Researcher: The target is a bacterial BFN domain-containing protein, or possibly one domain of it, and the binder is a nanobody.

Target: MRILGLIFDPNLNTTVVVLLDPERERVLPIWIGPMEGNAIAIGMEKVATPRPMTHDLMKNFLEQFHVTVSKVVVTDLTDDTFYASVYLGVDGKELALDARPSDAIALAVRMEAPIYCAERVMEAAAELGLLKQRSDFSESEDMKRWLENLNPDDFGKYKM

Starting nanobody: QVQLQESGGGLVQPGGSLRLSCTASESFSNIARMGWYRQISGKERELVARINLKDGSTDYSDSVKGRFTITRDNTKNTVYLQMNSLKRGDTAVYYCNALYYYSDINFLIWGQGTQVTVSS

A model of the two together, with the target as the first chain:
């Protein structure tokens, strides 16, 4: 999965992180809190802050103990809630930690770790009518139009 | 990230004029497009006008062509919506948005909206 975009709507007090599966051309929106969306945006834009923010501190902590982030995975969608795991590497061994998708993604951006989504999540999202096909966007401008035309009222149906 | 500040809404009589303003917190060199949308009570948001900040091209919905004009001031990081010959059907909350990208990631930011009421 690749981050396609972020949508900030203060009227709904929400942020949408939009993920792209480039191999199957599927687009998954995940509704998150505005503060969590801002944390992702700061990491992606590489904005210098006067003091380390929470996710920067987490990165620094992992680096001090020589822990890597090998990947993050959106693992489940159950009862309108998305779940994620952060996979840590310590001395060639792997440990999975439970995390909110927003925090997992914010950390992945800072650690330059790949983002995956379990097929069961994609199947559950498809059953809920959340998935879009990239073929529904015949050109890259069609994708940008879709992002601009997302109905704010639809953003409140599936929350993290 | 970019933040948007809208202003200029209010109460106006049919046939009147109003100018909306939307100021971005960053230079227009970083912003790909800005636009105005409106939400009439009980309906979805719909496009009113948008401007490509790279080439200056504009796009209008059919319902406002010839009456509304989107313009920009690069020195103030502000776009304007000049609304002339206002009708009761133009009564809505008007939202500004901005689309920018960083490292191929799309960022879409909505403003808080400003109310325009056209009544006698």
């Amino acid at each position: 999965m690749r981050i396609l975009g972020l949508i900030f709507d203060p009227n709904l007090n929400t942020t949408v992180v939009v993920l792209l599966d480039p191999e199957r051309e599927r687009v998954l929106p995940i509704w998150i809190g505005p503060m969590e969306g801002n944390a992702i945006a700061i990491g992606m834009e590489k904005v210098a802050t006067p003091r380390p923010m929470t996710h920067d501190l987490m990165k620094n902590f992992l680096e001090q103990f020589h822990v890597t982030v090998s990947k993050v995975v959106v693992t489940d969608l159950t009862d309108d809630t998305f779940y994620a795991s952060v996979y840590l590497g310590v001395d060639g061994k792997e440990l999975a930690l439970d995390a909110r998708p927003s925090d997992a993604i914010a950390l992945a951006v800072r650690m330059e770790a790949p983002i995956y989504c379990a097929e069961r999540v994609m199947e559950a999202a498809a059953e809920l009518g959340l998935l879009k096909q990239r073929s529904d966007f015949s050109e890259s401008e069609d994708m940008k139009r879709w992002l601009e035309n997302l109905n704010p009222d639809d953003f409140g149906k599936y929350k993290m | 990230q970019v933040q948007l500040q809208e202003s200029g809404g209010g109460l106006v009589q049919p046939g009147g004029s109003l100018r909306l303003s939307c100021t971005a917190s960053e230079s227009f060199s970083n912003i790909a497009r800005m636009g105005w949308y409106r939400q009439i009570s009980g309906k979805e948001r719909e496009l009113v006008a948008r401007i490509n900040l790279k080439d200056g091209s504009t796009d209008y919905s059919d319902s406002v062509k010839g009456r509304f004009t989107i313009t920009r001031d690069n020195t103030k990081n502000t776009v304007y919506l000049q609304m002339n010959s206002l009708k009761r059907g133009d009564t809505a909350v008007y939202y500004c948005n901005a689309l920018y990208y960083y490292s191929d990631i799309n960022f879409l930011i909505w403003g808080q909206g400003t109310q325009v009421t056209v009544s006698s």

Where is the site?

Modeller: It spans the target's strand from Ile3 to Asp9, the following loop, and helices around Glu45 and Glu148. The nanobody's CDR3 and adjoining framework pair with that strand, backbone to backbone. Numbering is sequential along each chain, not an antibody scheme. Every structure and binding outcome here is a computed prediction, not a measurement. Each round is compared with the reference, the best design so far.

Researcher: Binder Ile105, in CDR3, rests against the target's Ile3 and Met44. Would tryptophan in its place give me a better binder?

Modeller: No, a worse one is predicted, so the starting design remains the reference. Tryptophan keeps target Met44 and reaches Val109 but loses Ile3. Its broad ring probably fits beside the strand less well.

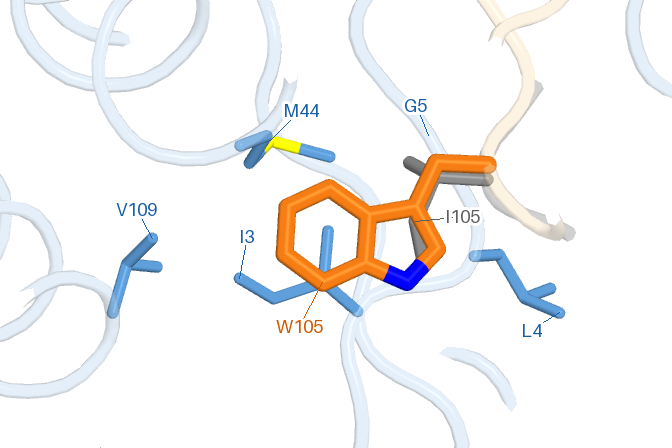
Tryptophan (orange) in place of binder Ile105 (gray), with target Ile3, Met44 and Val109 (blue). These views use one predicted model apiece and draw its polar contacts as dashes; the text counts only contacts that most of the models share.

Researcher: CDR3's Leu108 makes backbone hydrogen bonds to target Leu6 and Phe8 and touches Ile7 and Glu148. Tell me plainly whether asparagine there helps or harms.

Modeller: It harms predicted binding badly. No reliable docking emerges. A polar amide is probably a poor partner for the target's oily Ile7.

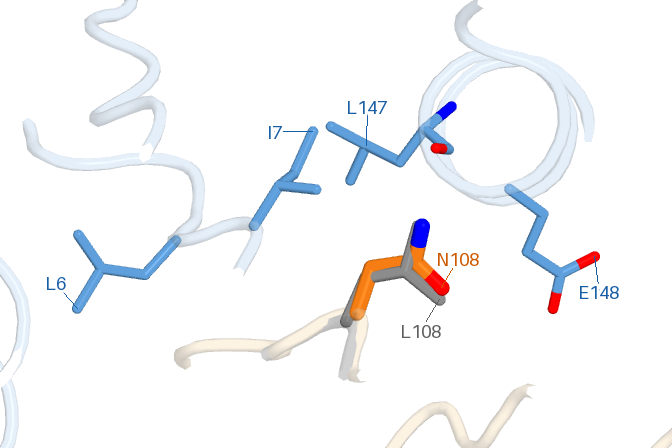
Asparagine in place of binder Leu108, overlaid on the reference pose near target Ile7 and Glu148.

Researcher: Take threonine in place of Ile105 and prolines in place of Asn106 and Phe107, all in CDR3. Ile105 touches target Ile3 and Met44; Asn106 bonds to the Leu4 and Leu6 backbone and touches Leu147; Phe107 meets Leu6, Ala41, Met44 and Glu45. True or false: this costs binding.

Modeller: True, the predicted loss is large, and the pose becomes uncertain. Prolines could disrupt the strand pairing, but this round cannot separate the swaps.

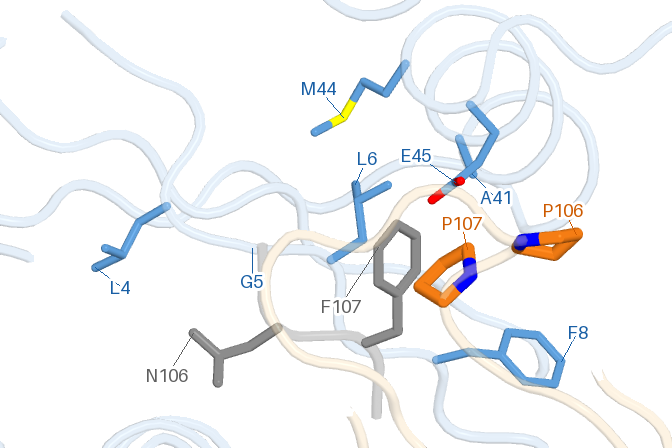
Prolines in place of binder Asn106 and Phe107, near target Leu4, Leu6 and Met44.

Researcher: Judge proline in place of Asn106 alone, where the binder grips the backbone of target Leu4 and Leu6. Does binding drop?

Modeller: Yes, it drops steeply in the prediction, with no dependable pose. Proline lacks a backbone NH and restricts the chain's shape, which probably spoils the pairing. This swap alone could account for the previous result.

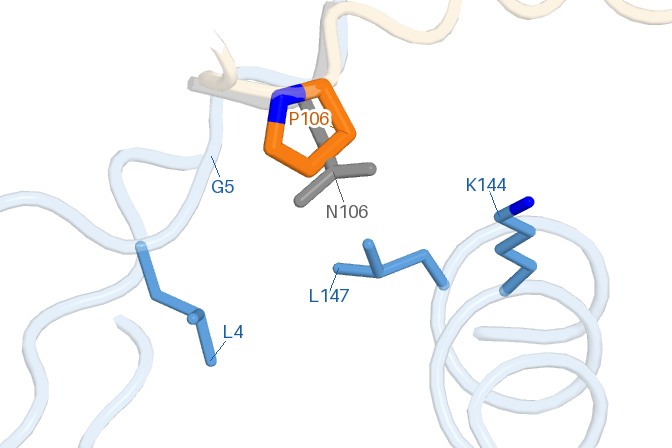
Proline in place of binder Asn106, near target Leu4, Gly5 and Leu147.

Researcher: Arg33, in CDR1, forms salt bridges with target Glu141 and Glu148. Should serine there be considered a gain, combined with methionine in place of Ile105, beside target Ile3 and Met44, and leucine in place of the strand-bonding Asn106?

Modeller: No, it is expected to lose much of its binding, and its placement is unclear. Leucine cannot make asparagine's side-chain hydrogen bond to target Leu4, which may matter, but no swap can be blamed individually.

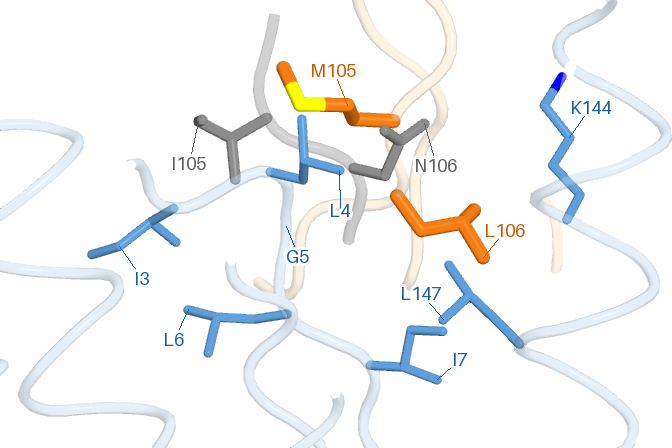
Methionine and leucine in place of binder Ile105 and Asn106, near target Ile3, Leu4 and Leu147.

Researcher: Binder Phe107 lies against target Leu6, Ala41, Met44 and Glu45. Would ordering methionine there give me a better binder?

Modeller: No, an equivalent one is predicted, and the reference stands. Methionine keeps only target Leu6, while binder Ile105 picks up Gly5. A flexible hydrophobic chain apparently substitutes adequately for the ring.

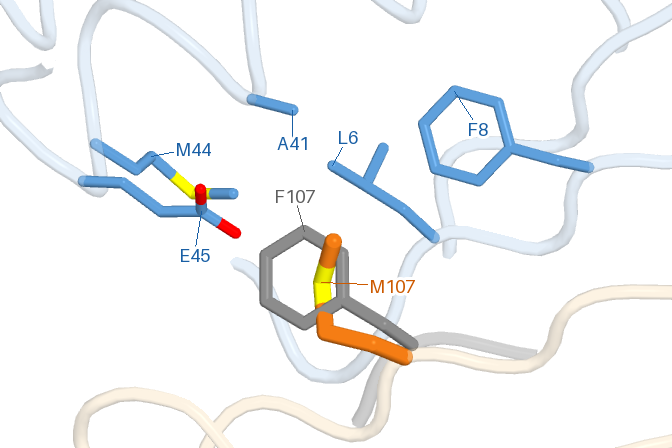
Methionine in place of binder Phe107, with target Leu6, Ala41, Met44 and Glu45.

Researcher: CDR3's Tyr102 touches target Met44 and Glu45 and hydrogen-bonds to the Glu45 backbone. Does leucine in its place help or harm?

Modeller: Neither, really, by the prediction, so it is not kept. Leucine leans on target Glu45 alone, suggesting that the hydroxyl and the Met44 contact are dispensable.

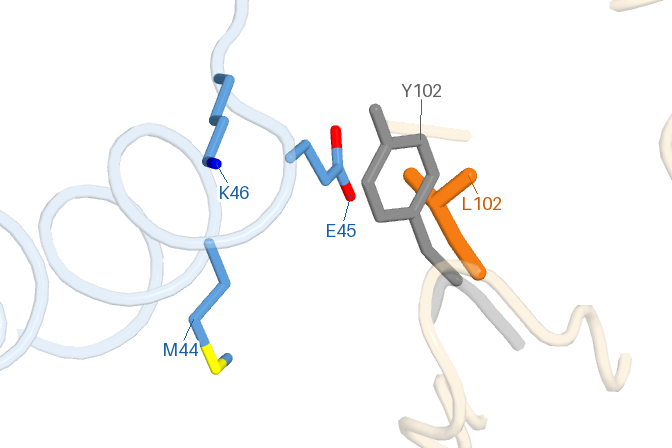
Leucine in place of binder Tyr102, beside target Met44 and Glu45.

Researcher: True or false: asparagine in place of binder Phe107, between target Leu6 and the Met44 helix, would cost binding.

Modeller: True, computed binding falls sharply, and no convincing complex forms. Since methionine is tolerated, the likely trouble is putting a short polar group on a largely hydrophobic patch.

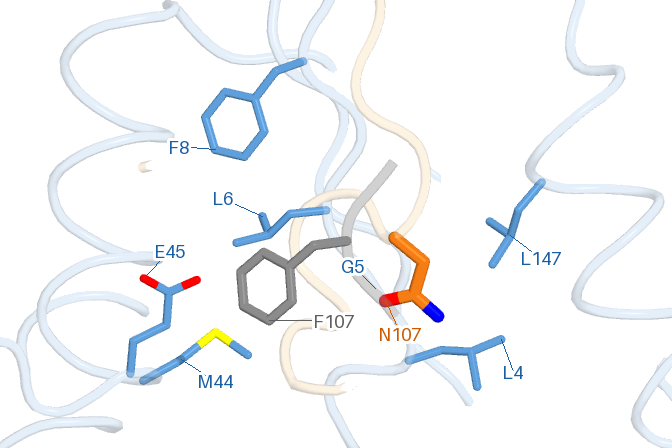
Asparagine in place of binder Phe107, overlaid on the reference pose near target Leu6 and Met44.

Researcher: Judge glycine in place of binder Tyr102, the residue against target Met44 and Glu45. Does binding drop?

Modeller: Yes, a drop is predicted, and the docking is doubtful. Glycine leaves no side chain to rest on the target's helix, and may also loosen the loop.

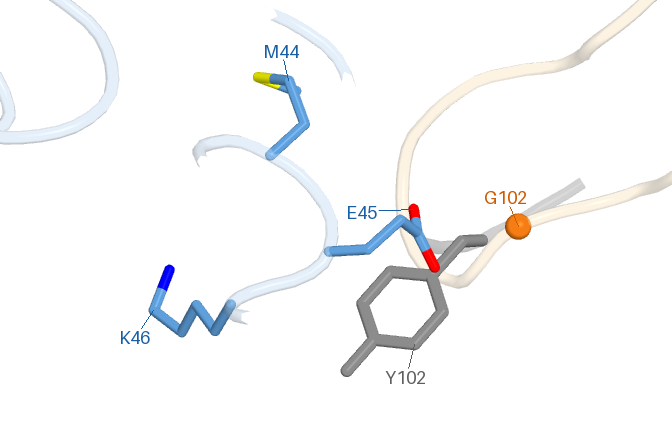
Glycine in place of binder Tyr102, near target Met44 and Glu45.

Researcher: Should valine in place of binder Leu108, which pairs with the target's strand and touches Ile7 and Glu148, count as a gain?

Modeller: No, modelled binding is neutral, so leucine stays. Valine keeps those contacts, though binder Leu99 loses target Lys144. Unlike asparagine, it is hydrophobic and suits strands, which probably explains the tolerance.

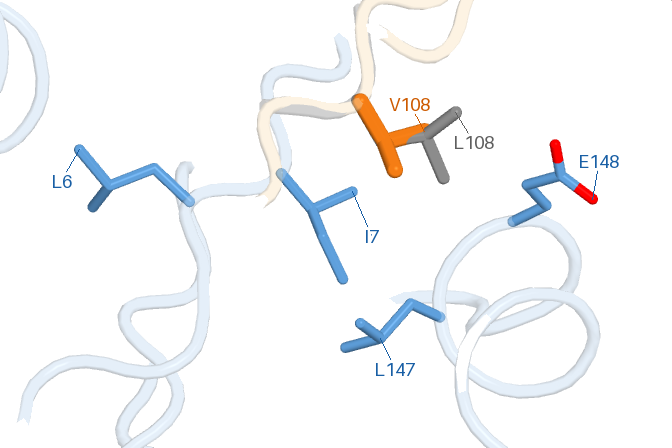
Valine in place of binder Leu108, with target Leu6, Ile7 and Glu148.

Researcher: Would asparagine in place of binder Tyr102, against target Met44 and Glu45, give me a better binder?

Modeller: No, the prediction is a far worse binder, without a trustworthy pose. Leucine is similar in size and tolerated, so this position seems to need nonpolar surface.

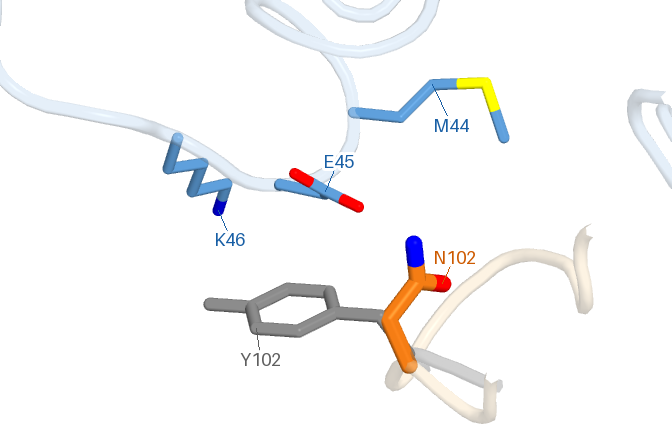
Asparagine in place of binder Tyr102, overlaid on the reference pose near target Met44 and Glu45.

Researcher: Binder Arg33 pairs with the charges of target Glu141 and Glu148. Tell me plainly whether glutamate in its place helps or harms.

Modeller: It helps predicted binding, and this becomes the reference. Glu33 sits near those same negative charges, while binder Ile105 gains target Gly5 and binder Leu108 gains Leu147. The contacts don't readily explain the gain, though the target's positive Lys144 and Arg145 nearby might favor an acid.

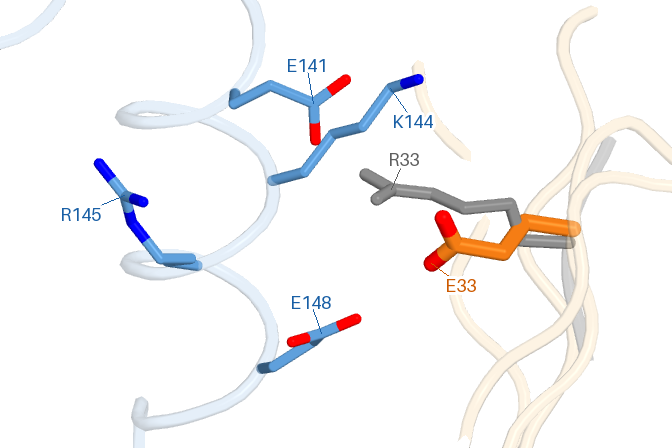
Glutamate in place of binder Arg33, with target Glu141, Lys144, Arg145 and Glu148.

Researcher: Now take arginine in place of Tyr102, threonine in place of Ile105 and proline in place of Asn106. Respectively, the old residues meet target Met44 and Glu45; Ile3, Gly5 and Met44; and Leu4, Leu6 and Leu147. True or false: this costs binding.

Modeller: True, a heavy loss is expected, with the pose unresolved. The proline is damaging by itself earlier, so we learn little about the other swaps.

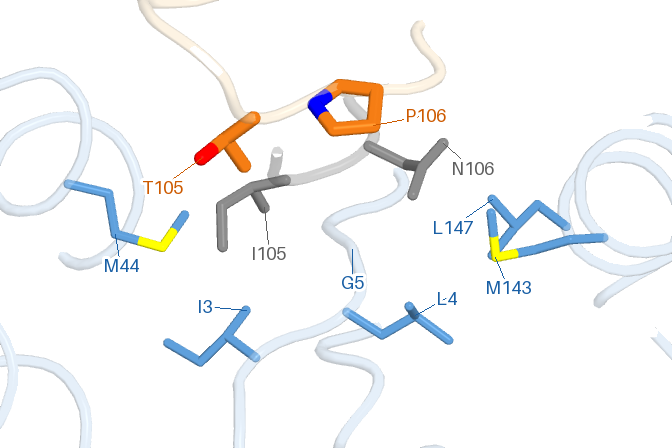
Threonine and proline in place of binder Ile105 and Asn106, overlaid on the reference pose near target Ile3 and Leu4.

Researcher: CDR3's Tyr100 hydrogen-bonds to target Glu45. Judge phenylalanine in its place: does binding drop?

Modeller: Yes, predicted binding drops, so tyrosine stays. Phenylalanine only grazes target Glu45, and binder Tyr101 loses its hydrogen bond to target Lys144. The missing hydroxyl is the likely cause.

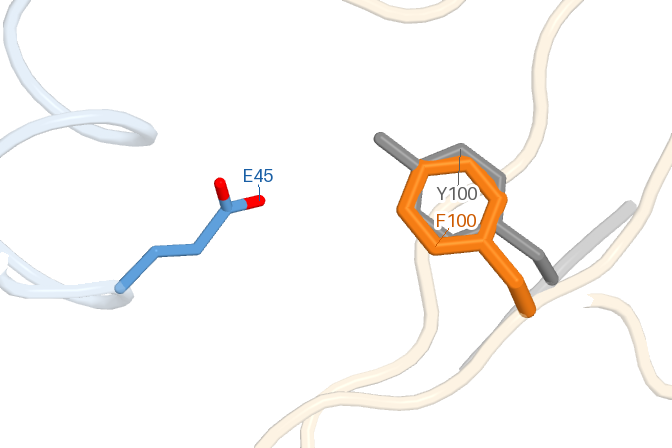
Phenylalanine in place of binder Tyr100, beside target Glu45.

Researcher: CDR3's Leu99 touches target Lys144. Should tryptophan in its place be considered a gain?

Modeller: Yes, it gains binding in the prediction and joins Glu33 in the reference. Trp99 spreads over target Lys144, Leu147 and Glu148 and hydrogen-bonds to Glu148. The binder's Glu33 gains a salt bridge to target Arg145, and its Arg50 trades the Glu148 bridge for contact with Arg145. Binder Asn106 and Phe107 lose target Leu147 and Met44, respectively. The ring's wider coverage and NH donor probably outweigh those losses.

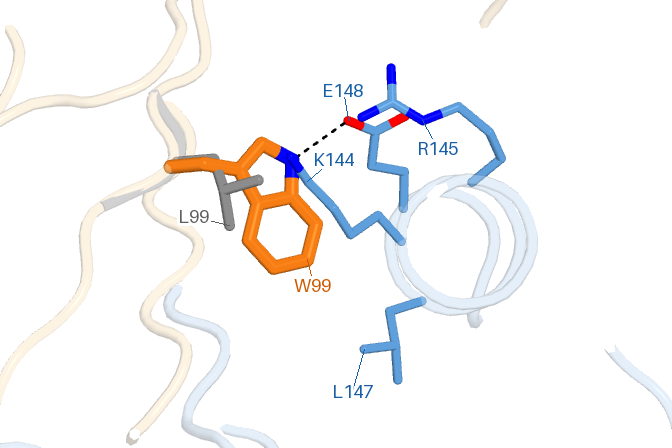
Tryptophan in place of binder Leu99, with target Lys144, Leu147 and Glu148.

Researcher: Consider leucine in place of Phe28, isoleucine in place of Tyr102 and tyrosine in place of Phe107. Phe28, in CDR1, has no lasting target contact; Tyr102 meets target Met44 and Glu45; Phe107 meets Leu6, Ala41 and Glu45. Would ordering this give me a better binder?

Modeller: Yes, a better one is predicted, and all three swaps enter the reference. Leu28 makes no lasting contact either, Ile102 rests on target Glu45, and Tyr107 touches Leu6 and Phe8 and hydrogen-bonds to Glu45. Binder Tyr100 loses its bond to Glu45, and Ile105 loses target Gly5. Tyr107 may take over Tyr100's role, but no swap can be credited alone.

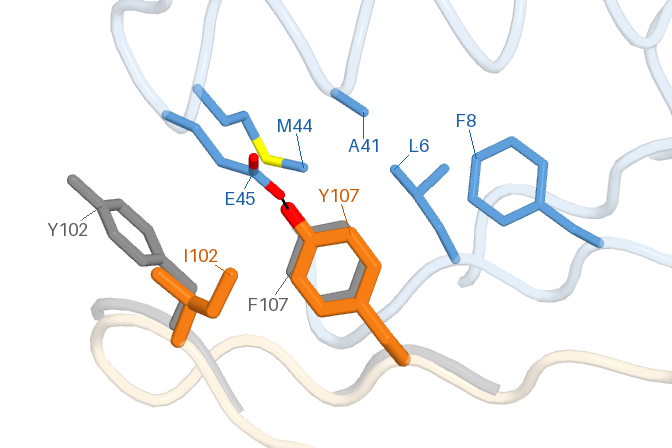
Isoleucine and tyrosine in place of binder Tyr102 and Phe107, with target Leu6, Phe8 and Glu45.

Researcher: CDR3's Asp104 only brushes target Leu4. Does asparagine in its place help or harm?

Modeller: Neither, really; computed binding is about the same, so aspartate stays. Asparagine makes the same faint contact, suggesting that the charge matters little here.

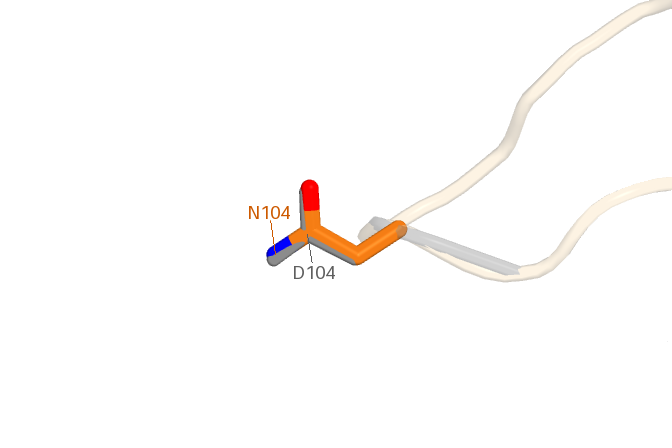
Asparagine in place of binder Asp104, with no target residue close enough to draw.

Researcher: True or false: valine in place of binder Ile102, which rests on target Glu45, would cost binding.

Modeller: False; binding is predicted to be retained, and the reference is unchanged. Valine still meets target Glu45, and binder Tyr107 gains Ala41. A smaller hydrophobic side chain apparently suffices.

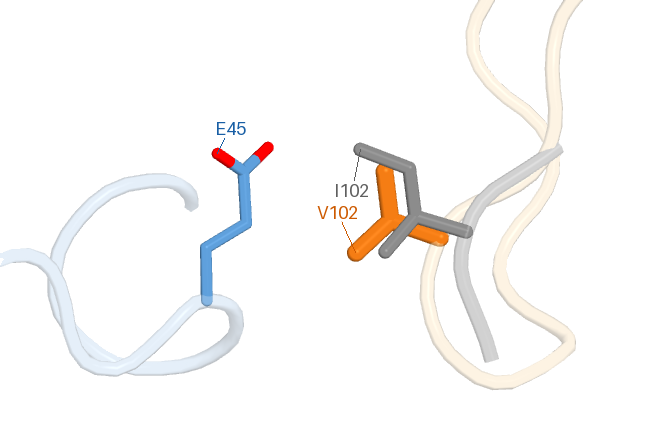
Valine in place of binder Ile102, beside target Glu45.

Researcher: Which design is best overall?

Modeller: The one carrying Leu28, Glu33, Trp99, Ile102 and Tyr107. It is predicted to bind far better than the start, with a confidently modelled interface in which Glu33 forms salt bridges with target Lys144 and Arg145.

Final nanobody: QVQLQESGGGLVQPGGSLRLSCTASESLSNIAEMGWYRQISGKERELVARINLKDGSTDYSDSVKGRFTITRDNTKNTVYLQMNSLKRGDTAVYYCNAWYYISDINYLIWGQGTQVTVSS

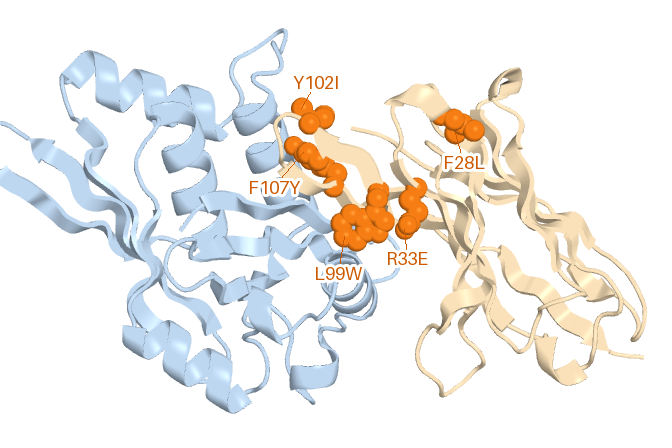
The final complex, with the target pale blue, the binder pale orange and the changed side chains as orange spheres.

Researcher: What does this target want from a binder?

Modeller: The predictions favor intact backbone pairing between binder Asn106, Leu108 and Trp110 and target Leu4, Leu6 and Phe8. Around that, they favor hydrophobic side chains on the binder: isoleucine over tryptophan at 105, an aromatic or methionine at 107, and leucine or valine at 108. At 102, tyrosine or an aliphatic residue serves.

Facing the target's helix from Glu141 to Glu148, they favor tryptophan at binder position 99 and glutamate over arginine at 33, so an existing salt bridge is not always worth keeping. They also seem to favor a tyrosine hydroxyl reaching target Glu45, from binder position 100 or 107. The binder swaps they warn against are proline at 106, asparagine at 102, 107 or 108, glycine at 102 and phenylalanine at 100.